# Mutating a minibinder against a bacterial transferase

The target is a transferase from Pseudomonadota, or possibly one domain of it. The site is a surface of loops and short strands where aromatic and aliphatic side chains lie among charged ones.

Target sequence: MHLGGVVIGEHVEIGAFNAIVRGTLSDTTIGNHVKTDNLVHIAHNCEIREGALIIACAEISGGVTVGKNAWVGPNASIIQKVQIGEGALVGIGAVVTKDVDAGSVYAGNPARLLRKI

Starting minibinder: GAEEFLREALRRIRKGRVDADDLNEIVFLAARNKSPRIREMAAKALEAAIRAIDPKDESLFRDLESMMRMAEIDFPAVDEAFRELRERVRRRR

A model of the two together, with the target as the first chain:
């Protein structure tokens, strides 16, 4: 019996010292053209959608969705089950505790909407 | 929108302080905005920001370094400014 694993698409770049944790019942997924930097943690059951960029030392908790072409700034931390919208920008060192709307900029600890792009 | 943000960010930079959140968005726009015009505006703002960064602010420099590596920004003036900043940081240690 197979439980969840890690599924990685095409044209993906994974940095050094990444931890990408398999899913429990379903998979952790990394879409096409995703790039991660060094020292990134992607916890179980995350969905990292096509073209997302995850910069150094970001910590992505379990069950998070990172939307298509979203940008997760260096040292950002995202709590479990948060949805990061398509094309959203998460600030340097942000602590994201709720969903981030598509095309928006969130920053700070706790992260708050700064503006729409 | 992006153009208004860039104008305001550049105004703040010219007053001498580089805000980390501004920097993050400027790099994002220079790398990912669909409009070549906006990418060029962002690159000019980024060059100005890099030249204004205090070399003693090592954490801001390291965050910028990570973003520059990942974003692969293709503007020679930005590359030159970043190389000069890196040298200033090295000498201030």
């Amino acid at each position: 019996m197979h439980l969840g694993g890690v599924v990685i698409g095409e044209h993906v770049e994974i940095g050094a010292f990444n931890a990408i944790v398999r899913g429990t019942l379903s998979d952790t997924t990394i879409g096409n053209h995703v790039k991660t930097d060094n020292l990134v943690h992607i916890a179980h059951n995350c969905e990292i959608r096509e073209g997302a960029l995850i910069i150094a030392c970001a910590e992505i908790s379990g069950g998070v969705t990172v939307g298509k072409n979203a940008w997760v700034g260096p040292n950002a931390s995202i709590i479990q089950k948060v949805q990061i919208g398509e094309g959203a920008l998460v600030g340097i060192g942000a602590v994201v505790t709720k969903d981030v709307d598509a095309g928006s900029v969130y920053a700070g600890n706790p992260a708050r909407l700064l503006r729409k792009i | 929108g992006a153009e208004e943000f860039l104008r305001e960010a550049l105004r703040r930079i010219r007053k001498g302080r580089v805000d980390a959140d501004d920097l993050n968005e400027i790099v994002f726009l220079a790398a990912r905005n669909k409009s070549p015009r906006i990418r060029e505006m962002a690159a000019k703002a980024l060059e100005a920001a890099i030249r204004a960064i205090d070399p003693k602010d090592e954490s801001l420099f390291r965050d910028l370094e990570s973003m520059m590596r990942m974003a692969e920004i293709d503007f020679p003036a930005v590359d030159e400014a970043f190389r000069e900043l890196r040298e200033r940081v090295r000498r201030r240690r």

Every structure and binding outcome here was computed, and none was measured.

The 93-residue binder met the site mainly through helices 2 and 4. Each mutant was compared with the parent sequence, the best design up to that point. Mutated positions always belong to the binder, and the residues they contact belong to the target.

## Asp21→Asn + Asn24→Leu

On helix 2, Asp21 rested against Leu114, while Asn24 hydrogen-bonded to Trp71 and touched Ile92. Predicted affinity increased, and this mutant became the parent sequence. Asn21 hydrogen-bonded to the Ile92 backbone, and Leu24 nestled among Trp71, Leu89, Gly91 and Ile92. That nonpolar patch plausibly suits leucine, though either mutation could have contributed.

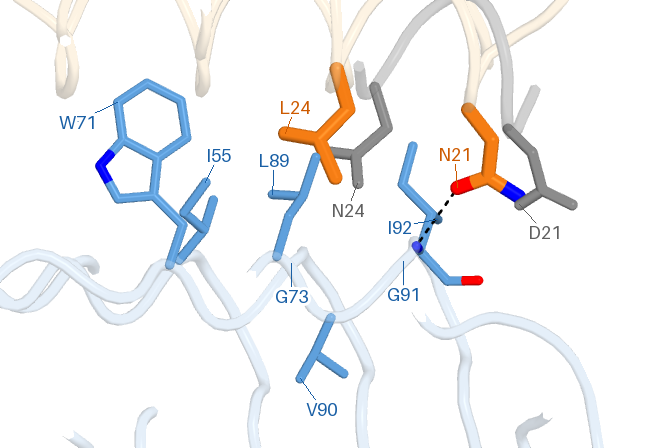
Asn24→Leu and Asp21→Asn near target Trp71, Leu89 and Ile92, with old side chains gray, new ones orange and target residues blue. Each close-up shows one of several predicted models, with close polar atoms joined by dashes; the text follows the consensus of the predictions, so the two can differ.

## Ala31→Val + Arg32→Asn

Both helix 2 residues touched Trp71, and Arg32 also hydrogen-bonded to Gly51 and Asn69. The calculation showed no real preference, so the parent sequence stayed. Val31 kept the ring contact, while Asn32 only grazed Asn69 and Trp71, suggesting that the arginine's hydrogen bonds were dispensable.

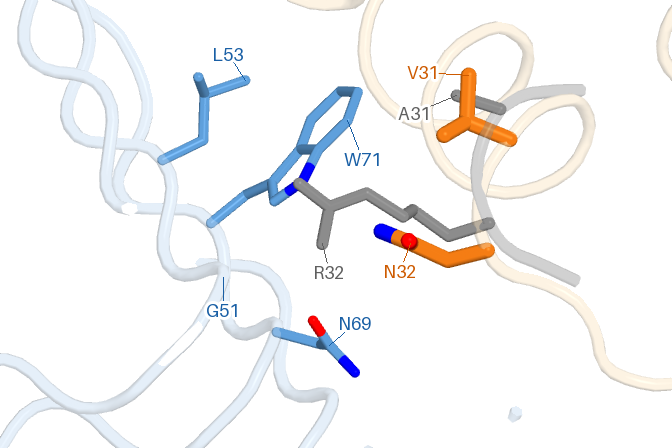
Arg32→Asn and Ala31→Val beside target Gly51, Asn69 and Trp71.

## Phe5→Glu + Asp63→Glu

Phe5 on helix 1 lay against Arg115, and Asp63 on helix 4 against Ile92. The mutant underperformed in silico and was dropped. Glu5 gained a salt bridge to Arg115, but Glu63 left Ile92 and merely brushed Pro74. An exposed ion pair may not have repaid the loss of aromatic and Ile92 packing.

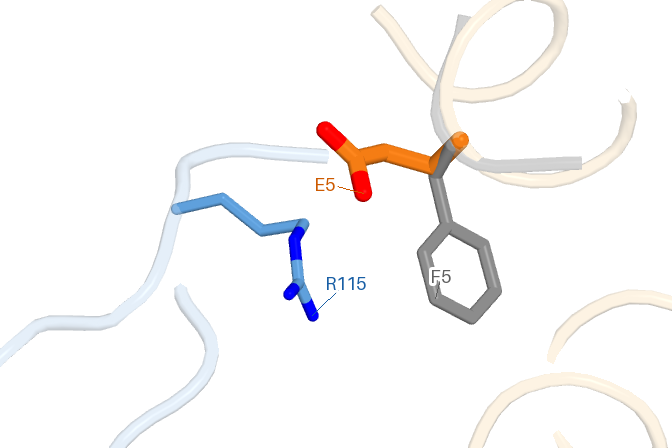
Phe5→Glu next to target Arg115.

## Val27→Met + Ala71→Met

Val27 on helix 2 and Ala71 on helix 4 both contacted the target's Trp71. The pair was computed to be unfavorable and was discarded. Both methionines still reached the ring, but binder Leu24 lost Ile92. Two long side chains may have crowded the tryptophan.

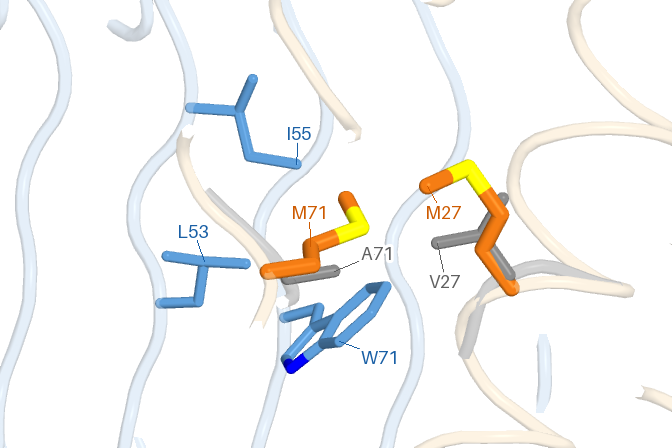
Ala71→Met and Val27→Met near target Leu53, Ile55 and Trp71.

## Arg32→Leu + Arg69→Glu

Arg32 hydrogen-bonded to Gly51 and Asn69 and leaned on Trp71, while Arg69 on helix 4 formed a salt bridge with Asp37. Predicted affinity held level, and neither mutation was kept. Leu32 lay against Asn69 and Trp71, and Glu69 found no lasting partner. Neither arginine appeared essential.

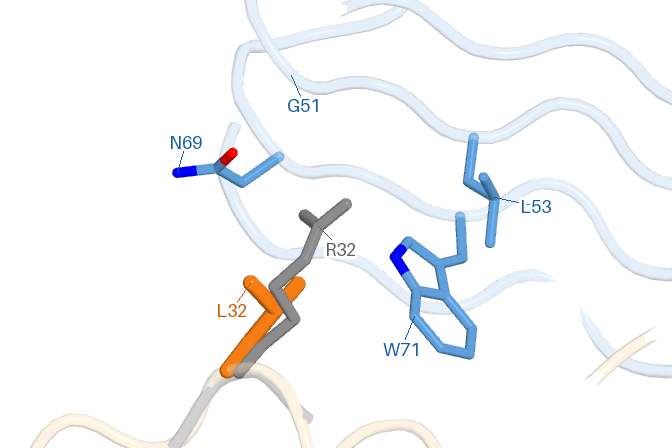
Arg32→Leu beside target Gly51, Asn69 and Trp71.

## Gly1→Glu + Glu25→Trp

The N-terminal Gly1 skimmed Lys116. Glu25 on helix 2 touched Leu89 and formed a salt bridge with Arg115. Predicted affinity decreased sharply, and the parent sequence stood. Glu1 hardly reached Arg115, while Trp25 spread over Leu89, Val105, Arg115 and Ile117. The lost charge pairing or the added bulk probably mattered most, since position 1 was peripheral.

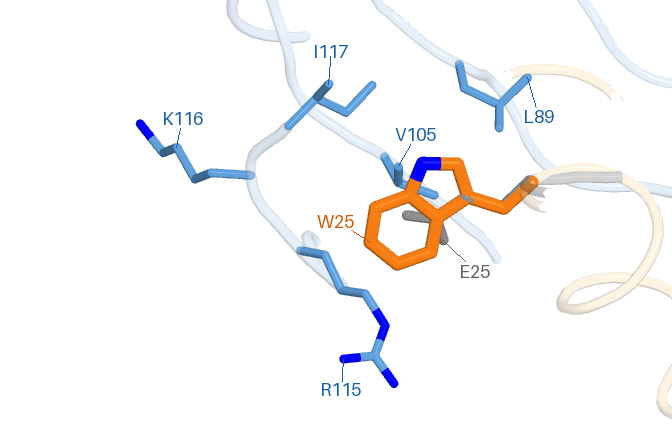
Glu25→Trp among target Leu89, Val105, Arg115 and Ile117.

## Leu24→Ser + Val27→Met

Leu24 covered Trp71, Leu89, Gly91 and Ile92, and Val27 adjoined Trp71. The calculation disfavored this mutant, which was set aside. Met27 retained the ring contact, but Ser24 scarcely reached Leu89 and Ile92, and binder Asn21 lost its hydrogen bond. Serine was probably too small and polar for the patch, although methionine may share the blame.

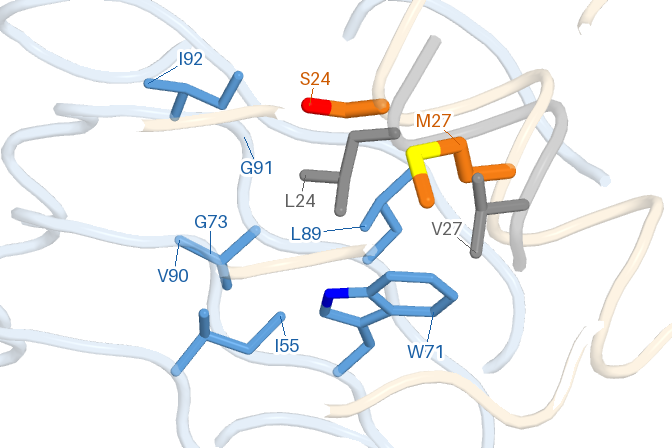
Leu24→Ser and Val27→Met near target Trp71, Leu89 and Ile92.

## Leu24→Asn + Met70→Leu

Leu24 occupied the patch beside Trp71. Met70 on helix 4 lay along Lys35, Thr36, Asp37 and Leu53, its backbone hydrogen-bonded to Lys35. The mutations were predicted to destabilize the complex severely and were rejected. Asn24 hydrogen-bonded to Trp71 and the Val90 backbone but gave up Leu89 and Gly91, while Leu70 touched Ile55 and lost Lys35. The new hydrogen bonds apparently could not offset these losses.

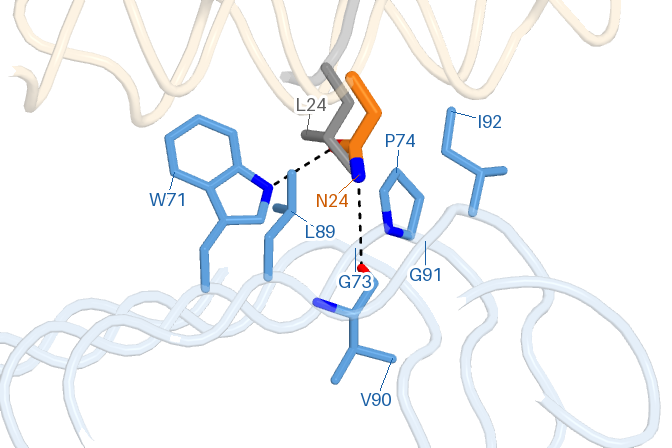
Leu24→Asn near target Trp71, Val90 and Ile92.

## Asn21→Glu + Ile73→Phe

Asn21 hydrogen-bonded to the Ile92 backbone, whereas Ile73, in a binder loop, had no regular partner. The mutant performed on a par with the parent sequence in silico and was not adopted. Glu21 only grazed Ile92, and Phe73 made no lasting contact. The hydrogen bond thus seemed minor, pointing indirectly to Leu24 as the source of the earlier gain.

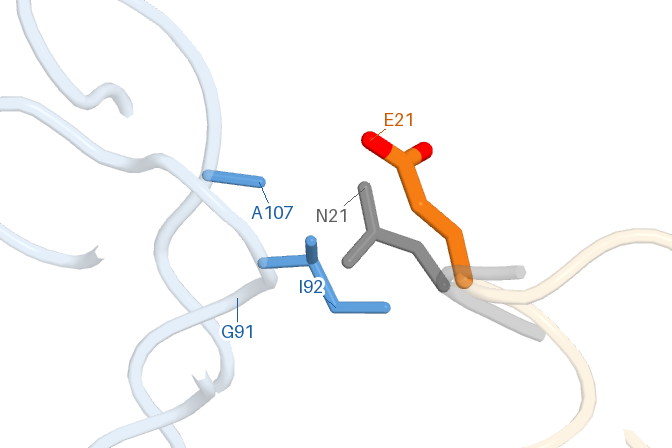
Asn21→Glu near target Gly91, Ile92 and Ala107.

## Ala2→Ser + Asp63→Asn

Ala2 on helix 1 made no consistent contact, and Asp63 sat against Ile92. This mutant outperformed the parent sequence in silico and replaced it. Ser2 brushed Ile117, and Asn63 stayed on Ile92. The contacts hardly explain the gain, though a neutral amide may be easier than a carboxylate to place against a nonpolar side chain.

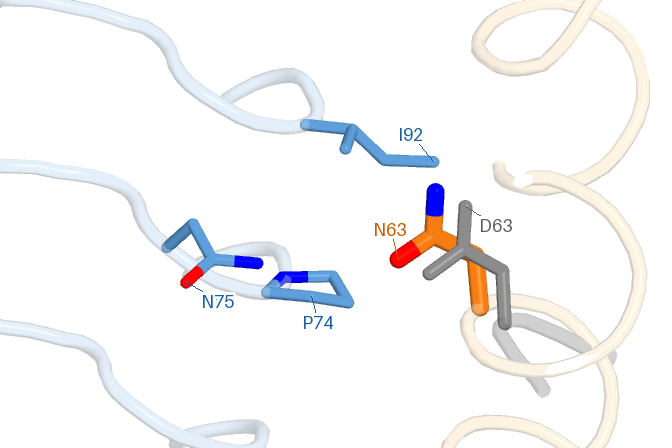
Asp63→Asn beside target Pro74, Asn75 and Ile92.

## Leu24→Trp + Met70→His

Leu24 filled the space between Trp71 and Ile92, and Met70 ran along Lys35 to Asp37 and Leu53. Predicted affinity decreased, so neither mutation was retained. Trp24 extended to Ile55, Gly73 and Pro74 and hydrogen-bonded to the Val90 backbone. His70 kept the Lys35 hydrogen bond and reached Ile55 but lost packing against Lys35 and Thr36. Binder Asn63 and Met67 both left Ile92, suggesting that the rings displaced helix 4.

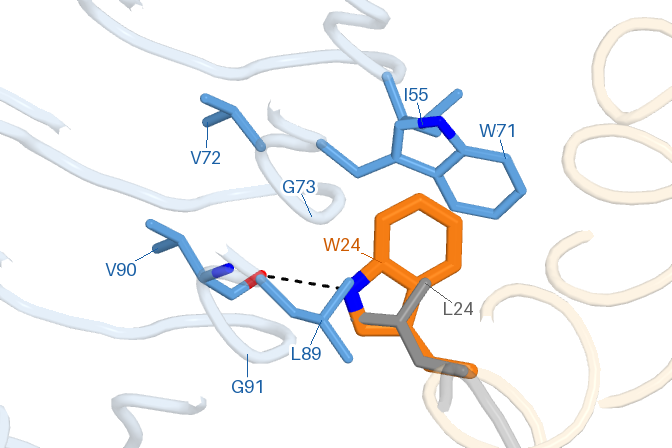
Leu24→Trp among target Ile55, Trp71, Gly73 and Val90.

## Leu29→Tyr + Glu72→Ile

Leu29 on helix 2 skimmed Ile117, and Glu72, in the loop after helix 4, formed a salt bridge with Lys35. The pair was computed to be neutral, leaving the parent sequence in place. Tyr29 settled on Ile117, while Ile72 had no stable partner. These edge contacts may have counted for little, or canceled out.

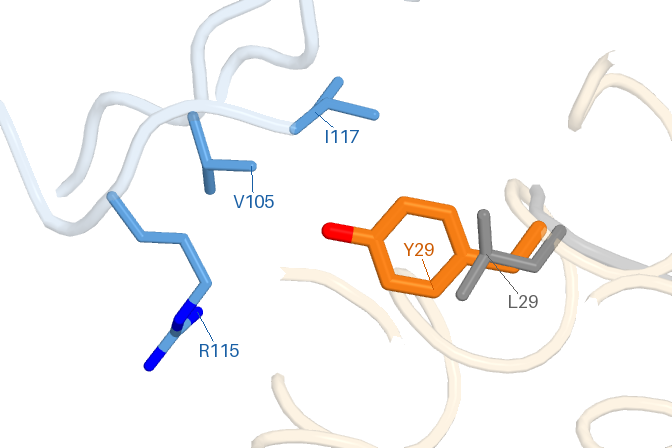
Leu29→Tyr near target Val105, Arg115 and Ile117.

## Leu24→Asn + Met70→Leu, with Ser2 and Asn63

In the updated parent sequence, Leu24 still lay between Trp71 and Ile92, and Met70 still hydrogen-bonded to Lys35. The calculation strongly disfavored the pair, and it was dropped again. Asn24 hydrogen-bonded to Trp71 but lost Leu89 and Gly91, and Leu70 lost Leu53 and the Lys35 hydrogen bond. Both backgrounds shared the loss of that bond and of Leu24's packing, making these the likely causes.

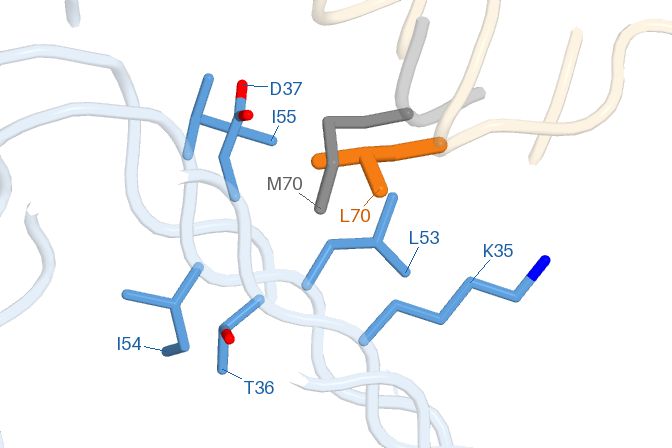
Met70→Leu beside target Lys35, Thr36, Asp37 and Leu53.

## Phe28→Tyr + Glu72→Lys

Phe28 on helix 2 contacted Trp71, Leu89 and Ile117, and Glu72 paired with Lys35. Predicted affinity was essentially unchanged, and the parent sequence remained. Tyr28 preserved the ring's contacts, while Lys72 had no lasting partner, again suggesting an expendable salt bridge. Binder Met70 also lost its Lys35 hydrogen bond, so that loss alone probably did not explain the earlier large declines.

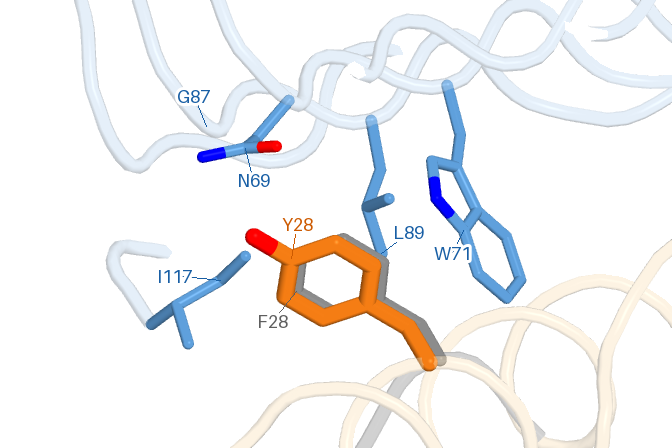
Phe28→Tyr among target Trp71, Leu89 and Ile117.

## Ala20→Gly + Val27→Leu

On helix 2, Ala20 grazed Ile92 and Val27 touched Trp71. The mutations were predicted to stabilize the complex, and both entered the parent sequence. Gly20 and Leu27 kept the same partners. Elsewhere, binder Phe28 gained Gly87, Asn63 gained Pro74 and Met67 gained Ile55, while Leu24 lost Leu89 and Ile92. The helices may have reseated, with branched leucine fitting the ring better than valine or methionine, but neither mutation was tested alone.

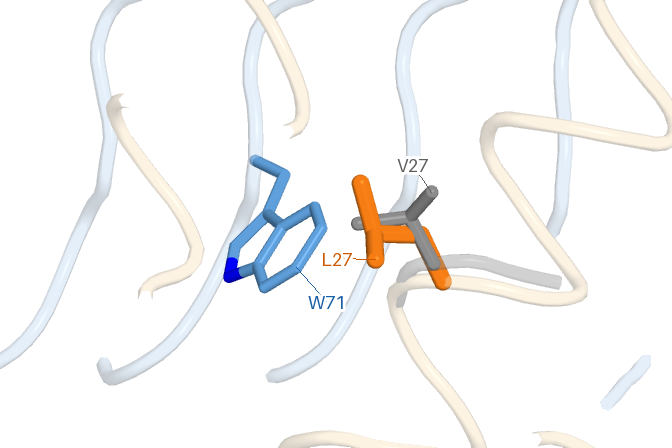
Val27→Leu against target Trp71.

## Phe28→Lys + Asn63→Glu

Phe28 contacted Trp71, Gly87, Leu89 and Ile117, and Asn63 rested on Pro74 and Ile92. The mutant underperformed in silico and was not kept. Lys28 hydrogen-bonded to the Asn69 and Gly87 backbones and still touched Trp71 and Leu89, but lost Ile117. Glu63 only brushed Pro74, Asn75 and Ile92. Both charges probably suited these largely nonpolar surroundings poorly.

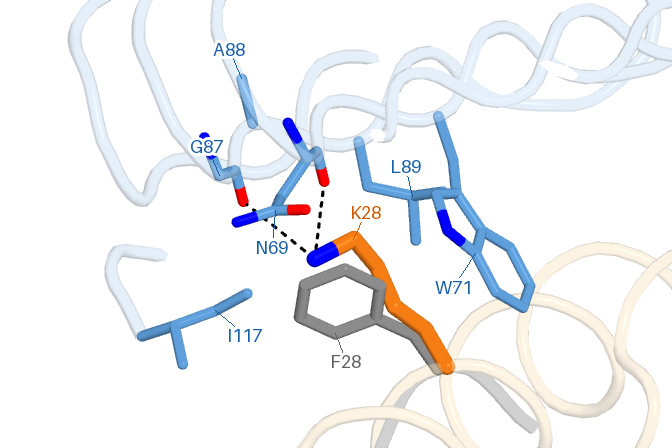
Phe28→Lys near target Asn69, Trp71, Gly87 and Leu89.

## The resulting design

The best design carried Ala2→Ser + Ala20→Gly + Asp21→Asn + Asn24→Leu + Val27→Leu + Asp63→Asn. It far outperformed the starting binder in silico, and its interface was modelled with confidence.

Final sequence: GSEEFLREALRRIRKGRVDGNDLLEILFLAARNKSPRIREMAAKALEAAIRAIDPKDESLFRNLESMMRMAEIDFPAVDEAFRELRERVRRRR

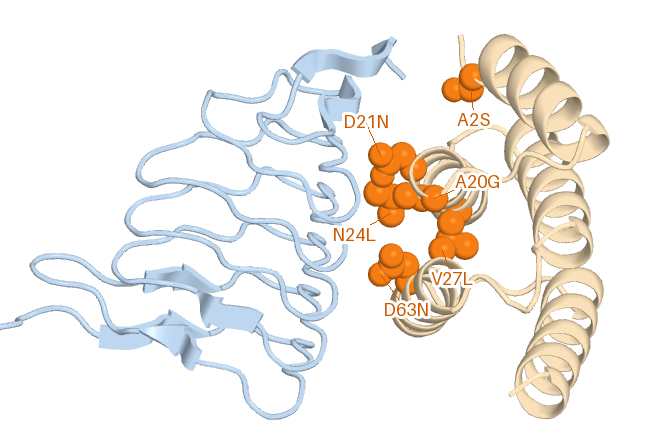
The whole final complex, with the target pale blue, the binder pale orange and side chains differing from the start as orange spheres.

## What this target wants from a binder

Because mutations came in pairs, preferences at single positions are inferences. The predictions favor a fitted hydrophobic surface around the target's Trp71, with leucines at binder positions 24 and 27, an aromatic ring at 28, and small residues at 31 and 71. They also favor binder Glu25 paired with target Arg115, with Phe5 alongside. On helix 4, they favor neutral Asn63 and Met67 against target Pro74 and Ile92, and Met70 along target Lys35 to Asp37. Binder positions 21, 29, 32, 69, 72 and 73 appeared tolerant.

The calculations argue against mutants with polar or oversized residues at 24, tryptophan at 25, methionine at 27, lysine at 28, glutamate at 63 or a replacement for Met70. Extra contacts and hydrogen bonds often accompanied lower predicted affinity, so the predictions favor matching the site's shape and polarity over simply touching more of it.